# Fitting a minibinder to the tyrosine-lined face of a SegE-like GIY-YIG domain

A surface rich in tyrosines poses a mixed chemical problem: the rings offer hydrophobic packing, but their hydroxyls need water or a hydrogen-bonding partner. This site, on a putative endonuclease SegE-like GIY-YIG domain-containing protein from Acetobacteraceae, adds a nonpolar patch and a lysine-bearing loop. All structures and binding effects described here were computed, and none were measured.

Target sequence: MDWKHGNTLYAPGTEVAIVYKMTFNGYWYIGKKQIVSSSGKTTNWKSYYGSGKRWLKHIEGNEALVSREVLYLCANKVESTYYENYELYSRHAIFQEKSLNDNVAMTANRRNTKNFKNKPETL

Starting 78-residue minibinder: SKPEEFFKELMELAELFQKYAPKEERVSDEEFIKMYFTVMFLRDYGMSDKEIAKIKGKKYAKFLKYLEKAEKEFKKLQ

Predicted starting complex, target first:
């Protein structure tokens, strides 16, 4: 499905990157995507469907049915890194059965959640 | 908004971190954000900074050392 921002079709403006949420069959994936490369060229954002291995396997052959939602328009990589981690943290992504994200901040992993002393309630 | 206000606070904290970290142990703003969210996540789920340093290793042990100094100063400035 085409990218959405709010209730409208997404079209790039001045942002360098986006933070997004993708959904298919009730499972979701949050990530960030450069719209403009470091060389100033437009990226493959229009045909981009995420990067996580579990996510990509989940959607394989069904990309046309994947919902792609822009959550944040970002002016730089610092901003996109912040908002991606904020969304993963605030949603407790690595504890959610319906999340296909495996990491928060690249170092807190779903595999390790059994060892945590405190756990949020799952949604 | 809460995420925008927190972002501003985090970047102020990153500046204070650079004050305490030796030149060779300074990190980019992007790296600071990643490491801070890791620490914040592990703290929220019940790990002490000592436990975090033990599990995450020397890089995080140093990061936490300077972060704790920066956090103390940040509170005084509020």
């Amino acid at each position: 499905m085409d990218w959405k921002h709010g209730n409208t079709l997404y079209a790039p403006g001045t942002e360098v990157a986006i933070v997004y949420k993708m959904t298919f069959n009730g499972y979701w994936y949050i990530g960030k995507k450069q719209i403009v490369s470091s060389s100033g060229k437009t990226t493959n954002w229009k045909s981009y469907y995420g990067s996580g291995k579990r996510w990509l396997k989940h959607i394989e052959g069904n990309e046309a049915l994947v919902s792609r939602e822009v959550l944040y328009l970002c002016a730089n990589k610092v901003e996109s890194t912040y908002y991606e981690n904020y969304e993963l943290y605030s949603r407790h992504a690595i504890f959610q059965e319906k999340s296909l994200n495996d990491n928060v901040a690249m170092t807190a992993n779903r595999r390790n959640t059994k060892n945590f002393k405190n756990k949020p309630e799952t949604l | 908004s809460k995420p925008e206000e927190f972002f501003k606070e985090l970047m102020e904290l990153a500046e204070l971190f650079q004050k305490y970290a030796p030149k060779e142990e300074r990190v980019s703003d992007e790296e600071f954000i990643k490491m801070y969210f890791t620490v914040m996540f592990l703290r929220d789920y019940g790990m002490s900074d000592k436990e975090i340093a033990k599990i995450k290793g020397k890089k995080y042990a140093k990061f936490l050392k300077y972060l704790e100094k920066a956090e103390k100063e940040f509170k005084k400035l509020q």

The binder's helix 1 lay against the target's Y82 and Y86, while helix 2 ran from the target's T81, past Y89, to the loop around F116. Each step made one or more substitutions in the running best and was compared with it.

## Helix 2 and the patch around target F116

Step 1, F41L, was predicted to boost binding. The phenylalanine, in helix 2, had packed against the target's Y89, I94, F95, A108 and F116. Leucine kept Y89 and A108 and picked up V104. A smaller hydrophobic side chain may have settled more comfortably here, though the contacts alone did not explain the gain. F41L was carried forward.

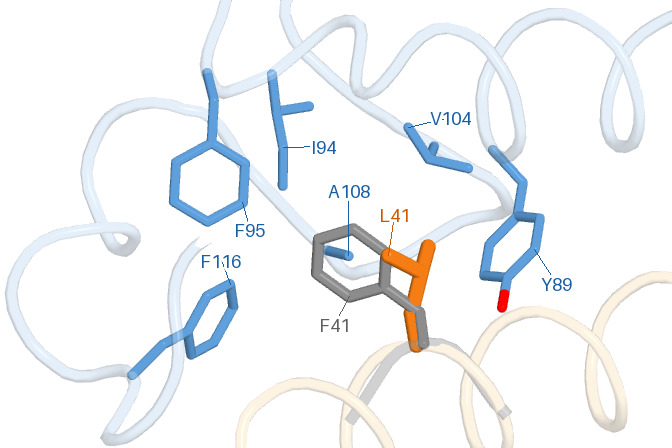
F41L, with the old side chain in gray, the new one in orange, and target residues including Y89, V104 and A108 in blue. The close-ups each come from a single predicted structure, whose polar contacts are dashed; the text follows the consensus of the predictions, so the two can differ.

Step 2 combined L42F/Y45G, and computed binding went up. Leucine 42 had touched only the target's F116, whereas phenylalanine also reached A108 and N112. Glycine 45 gave up the tyrosine's packing on the target's F95, F116, N118 and P120 but kept the backbone hydrogen bonds to K117 and N118. Farther along the interface, the binder's E30 and K34 gained contacts, hinting that the whole helix had reseated. Neither substitution could be credited separately, and both entered the running best.

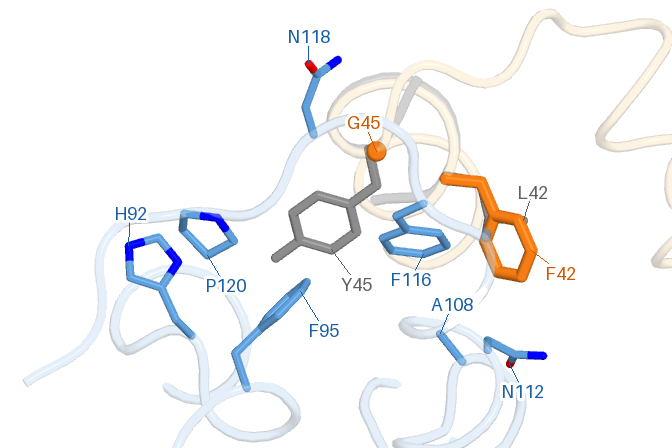
L42F/Y45G beside target F95, A108, N112, F116 and N118.

## The face around target Y82

With P3A in step 3, computed binding stayed about level. Alanine, near the start of helix 1, preserved the backbone hydrogen bond to the target's Y82 and the packing on Y86, and added a contact with Y83. The proline ring seemed dispensable, but the running best was unchanged.

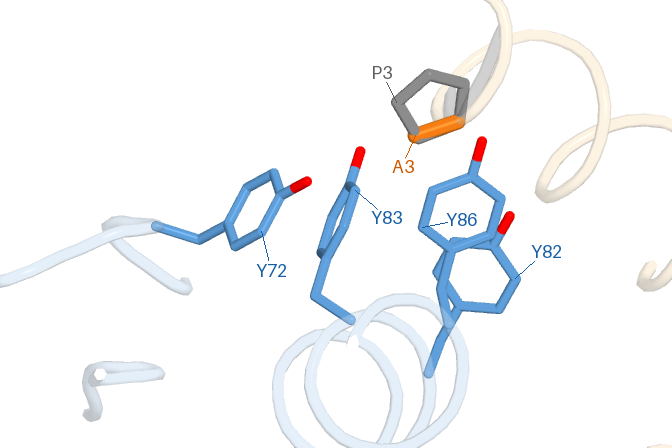
P3A next to target Y82, Y83 and Y86.

Step 4, E4M/I33F/F42G, produced a far poorer predicted binder. E4 had only grazed the target's Y83, I33 had rested on T81 and Y82, and F42 had covered A108, N112 and F116. The variant could not be placed reliably on the target. Crowding at position 33 and loss of the ring at 42 were both plausible causes.

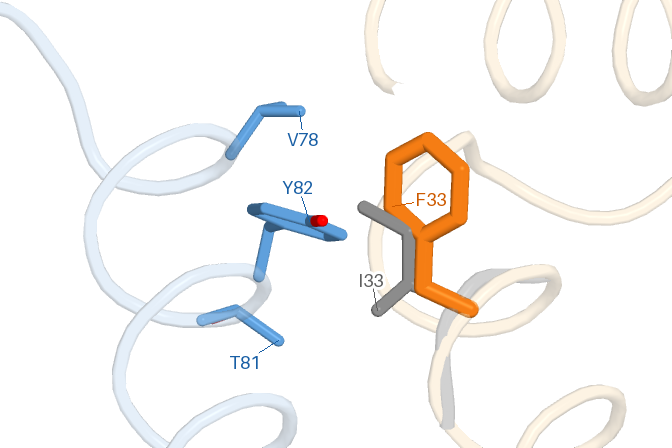
I33F near target V78, T81 and Y82, with the variant laid onto the earlier design's pose.

L10I, in step 5, made little difference to predicted binding and was not kept. Both isomers packed from helix 1 onto the target's Y82, suggesting that this contact was not particular about where the side chain branched.

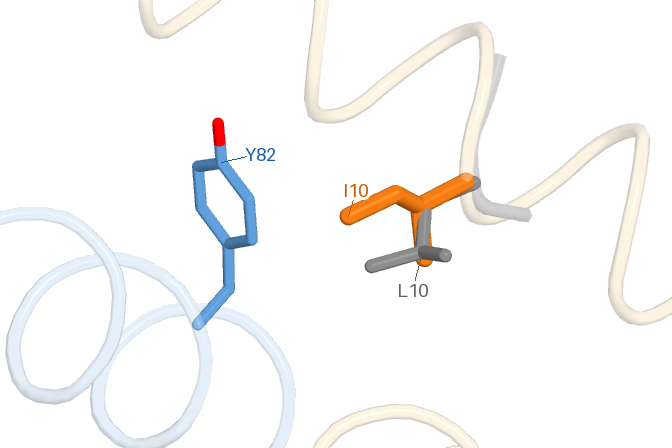
L10I against target Y82.

In step 6, F6L/F37M/M47Y was predicted to diminish binding. Leucine 6 retained the phenylalanine's contacts with the target's Y82 and Y86. Methionine 37, in helix 2, still met N85, Y86 and Y89 but lost Y82. In the loop after that helix, tyrosine 47 kept the methionine's contact with the target's F116, hydrogen-bonded to the N115 backbone and reached K117. The binder's F7 and I33 also lost some packing. Weaker coverage of the tyrosine face may have outweighed the new loop contacts, though the three effects could not be separated.

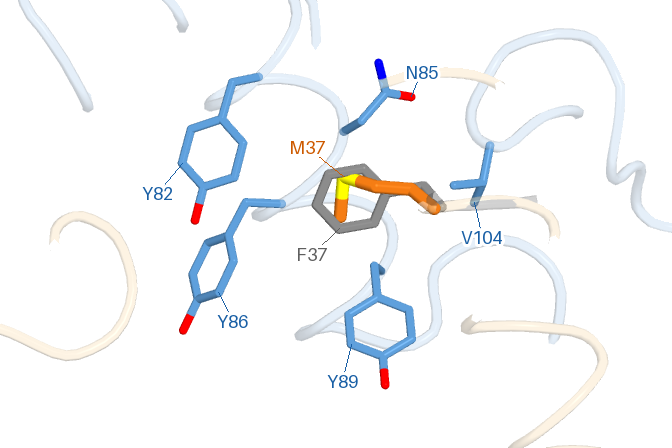
F37M among target Y82, N85, Y86 and Y89.

Step 7 introduced E24K/I33V and left computed binding roughly where it was. Loop position 24 made no lasting contact with the target with either charge. Valine 33 reached the target's T81 and Y82 just as isoleucine had, so a slightly smaller branched side chain appeared sufficient. Neither was retained.

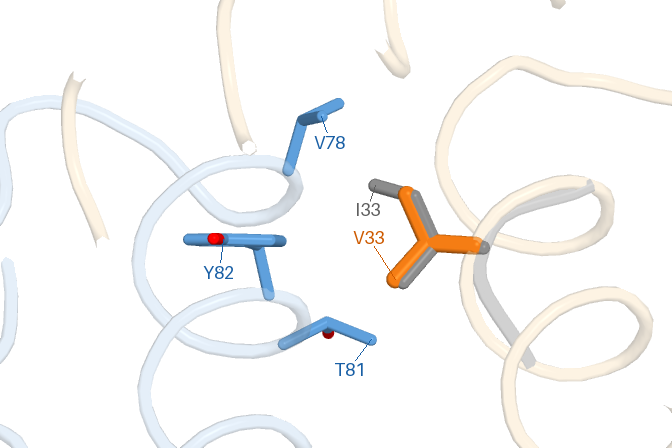
I33V beside target V78, T81 and Y82.

## Side chains along helix 2

Computed binding went down with F37L in step 8. Phenylalanine had spanned the target's Y82, N85, Y86 and Y89, but leucine touched only N85, and the binder's I33 slipped off T81. This single substitution suggested that a broad ring was needed to bridge the tyrosines, which also fitted the loss seen with methionine in step 6.

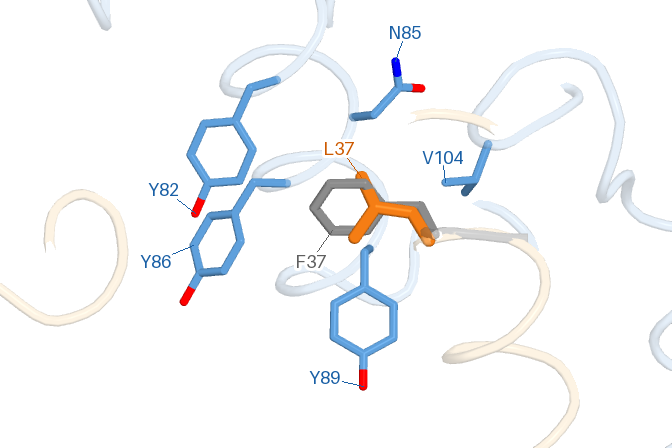
F37L with target Y82, N85, Y86 and Y89.

Step 9, E30F, gave a poorer predicted binder. The glutamate had formed a salt bridge with the target's K32 and a hydrogen bond to T81, while packing on K77, V78 and T81. Phenylalanine kept only the packing on K77 and T81. Hydrophobic bulk was probably a poor trade for a carboxylate beside lysines and a hydroxyl.

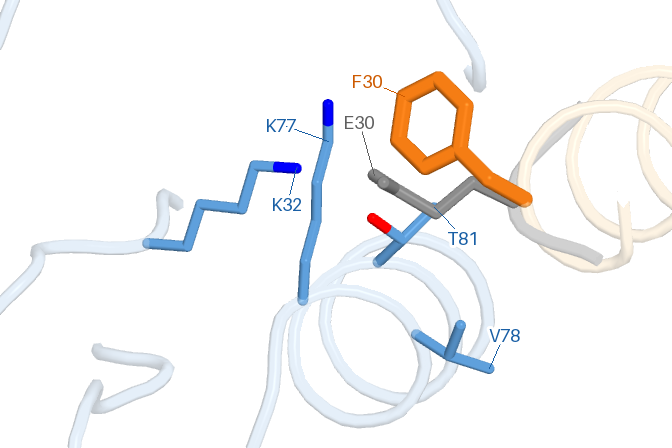
E30F near target K32, K77, V78 and T81.

For D44Q, in step 10, predicted binding was essentially unchanged. Glutamine, like aspartate, packed against the target's Y89 and hydrogen-bonded to it. A neutral amide can also pair with a tyrosine hydroxyl, so the charge seemed unnecessary. The running best kept D44.

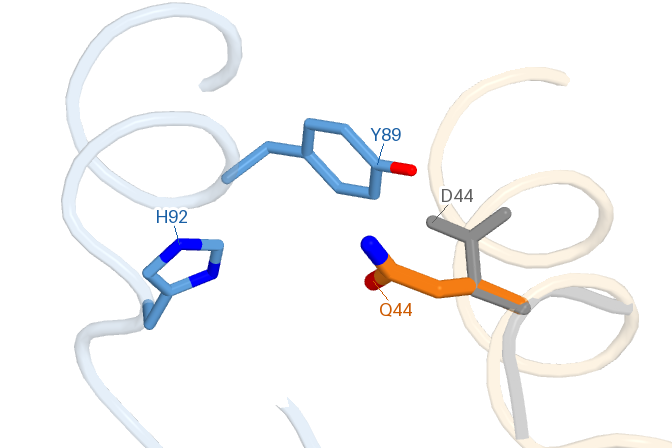
D44Q beside target Y89 and H92.

## Helix 1 and the rim of the interface

Step 11 paired P3A/M47L, with no appreciable shift in computed binding. Alanine 3 again added the target's Y83 to the proline's contacts. Leucine 47 stayed on the target's F116 but lost the methionine's contact with N115. Since P3A had been neutral alone, M47L looked close to neutral too, and the pair was set aside.

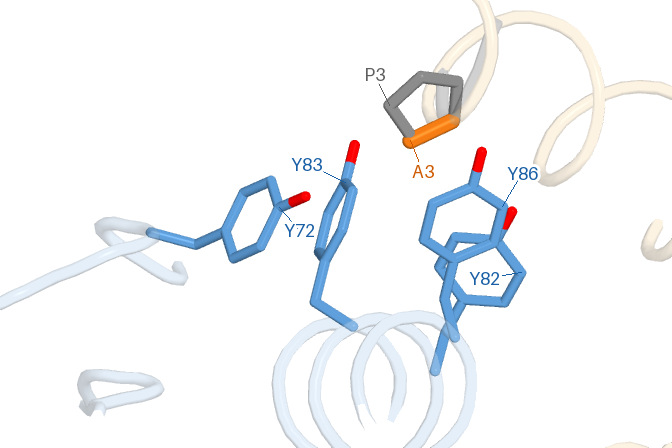
P3A alongside target Y82, Y83 and Y86.

P3S/F7I/F42L, in step 12, was predicted to diminish binding sharply. P3 had touched the target's Y82 and Y86, F7 had lain across V78, E79, Y82 and Y83, and F42 had packed on A108, N112 and F116. No dependable bound arrangement emerged for the variant. Removing a ring from each end of the interface was a likely cause, although the serine could have contributed.

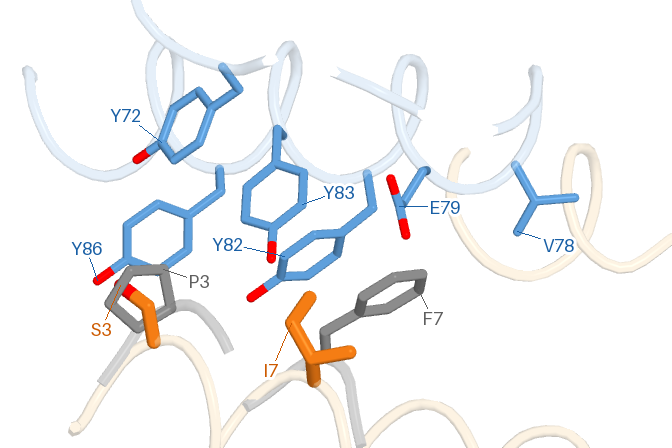
P3S/F7I near target V78, Y82, Y83 and Y86, with the variant laid onto the earlier design's pose.

Step 13, M40I, yielded a comparable predicted binder and was not adopted. Either side chain packed from helix 2 onto the target's Y89. The neighboring binder residue L41 gained contacts with the target's I94 and F116, without any evident benefit.

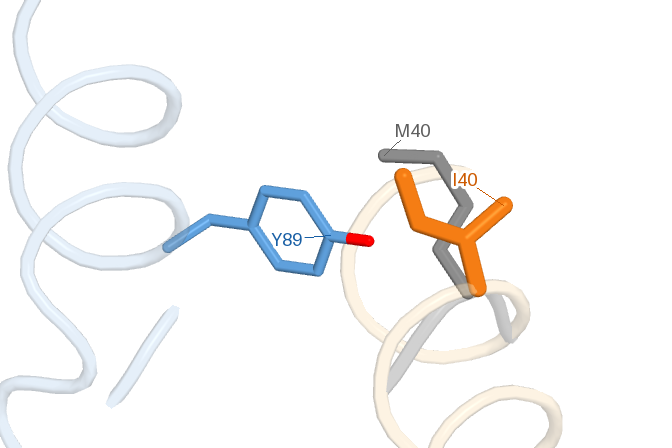
M40I against target Y89.

With K2E/M47L/K56L in step 14, computed binding went up. Position 2 only brushed the target's Y86 before and after, and leucine 47 again kept F116 while losing N115. In helix 3, K56 had hydrogen-bonded to the backbone of the target's T107, whereas leucine just skimmed T107 and N112. The binder's T38 also lost its hydrogen bond to T107, while L41 gained the target's I94 and F116, and F42 gained T113.

Closer seating of helix 2 might have helped, but the same L41 contacts had brought no gain in step 13. Removing two lysines might also have suited the target's lysine-rich loop. The cause remained uncertain, and all three substitutions were carried forward.

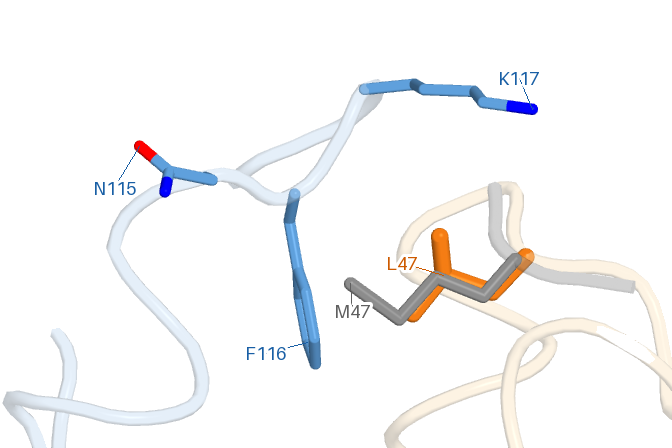
M47L beside target N115, F116 and K117.

## Contacts with the target's K117 loop and Y82 helix

Step 15, F7V/E51D, sent computed binding steeply down. F7 had covered the target's V78, E79, Y82 and Y83, and E51, in helix 3, had formed a salt bridge with K117. The variant had no trustworthy position on the target. Valine offers much less surface than phenylalanine, and aspartate has a shorter reach than glutamate, so either could have been responsible.

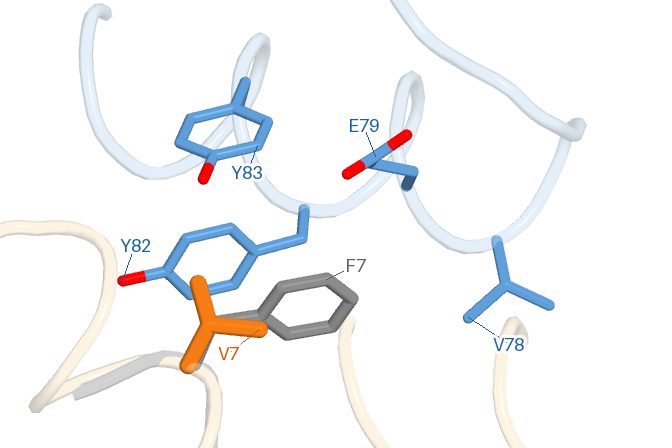
F7V near target V78, E79, Y82 and Y83, with the variant laid onto the earlier design's pose.

G46W, in step 16, made a much poorer predicted binder. The glycine, just past helix 2, had made a backbone hydrogen bond to the target's K117. Tryptophan lost that bond and packed on N118 instead, while the binder's L41 lost A108 and F42 lost T113. The turn probably depended on glycine's small size or backbone freedom to lie close to the target's loop.

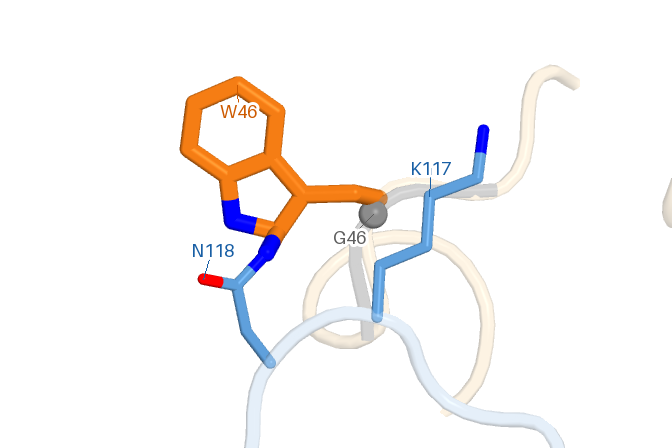
G46W next to target K117 and N118.

In step 17, F7I/F42L was predicted to diminish binding greatly. The contacts of F7 around the target's Y82 and of F42 around F116 gave way to a complex too uncertain to interpret. This echoed step 12 without the serine. Leucine 42 had been accommodated in the starting design, so suspicion leaned toward F7I, although it was never tested alone.

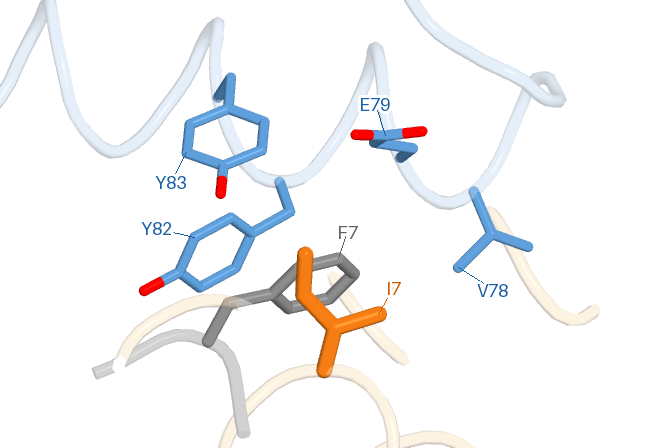
F7I with target V78, E79, Y82 and Y83.

Step 18 brought in P3K/E30M/Y60N, and computed binding went down a long way. Position 3 left the target's Y82 and Y86 and ended up grazing K119. Methionine 30 packed on the target's T107, far from the glutamate's partners K32 and T81. In helix 4, asparagine 60 lost the tyrosine's hydrogen bond and packing with T107. The binder had evidently shifted to a different pose, perhaps partly through losing the E30 salt bridge.

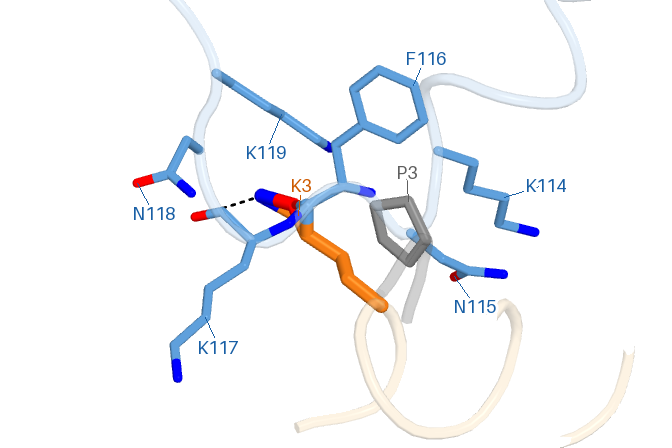
P3K near target F116, K117, N118 and K119, with the old binder laid onto the new pose.

## What this target wants from a binder

The best design overall came from step 14 and carried K2E/F41L/L42F/Y45G/M47L/K56L. It was a far better predicted binder than the start, with a confidently modelled interface.

Final sequence: SEPEEFFKELMELAELFQKYAPKEERVSDEEFIKMYFTVMLFRDGGLSDKEIAKILGKKYAKFLKYLEKAEKEFKKLQ

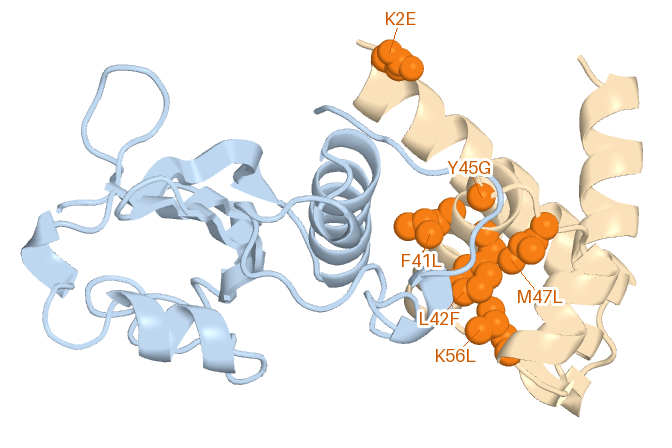
The final complex, with the target in pale blue, the binder in pale orange and side chains that differ from the start as orange spheres.

The predictions favored aromatic coverage of the target's tyrosine face, most clearly by the binder's F37 and probably by F7, which was only changed in combination. At the patch around the target's A108 and F116, they favored leucine at binder position 41, with phenylalanine at 42 and glycine at 45 supported as a pair.

Polar contacts were favored on both flanks: the binder's E30 against the target's K32 and T81, and the backbone of G45 and G46 against K117 and N118. The binder's E51 and Y60 also made polar contacts, but their individual value was not established. There was more latitude at binder positions 10, 33 and 40, which accepted similar aliphatic side chains, at 3, which accepted alanine, and at 44, which accepted glutamine.

The predictions argued against shrinking the rings at binder positions 7 and 37, replacing the carboxylate at 30 with a hydrophobic group, and putting a bulky side chain into the turn at 46.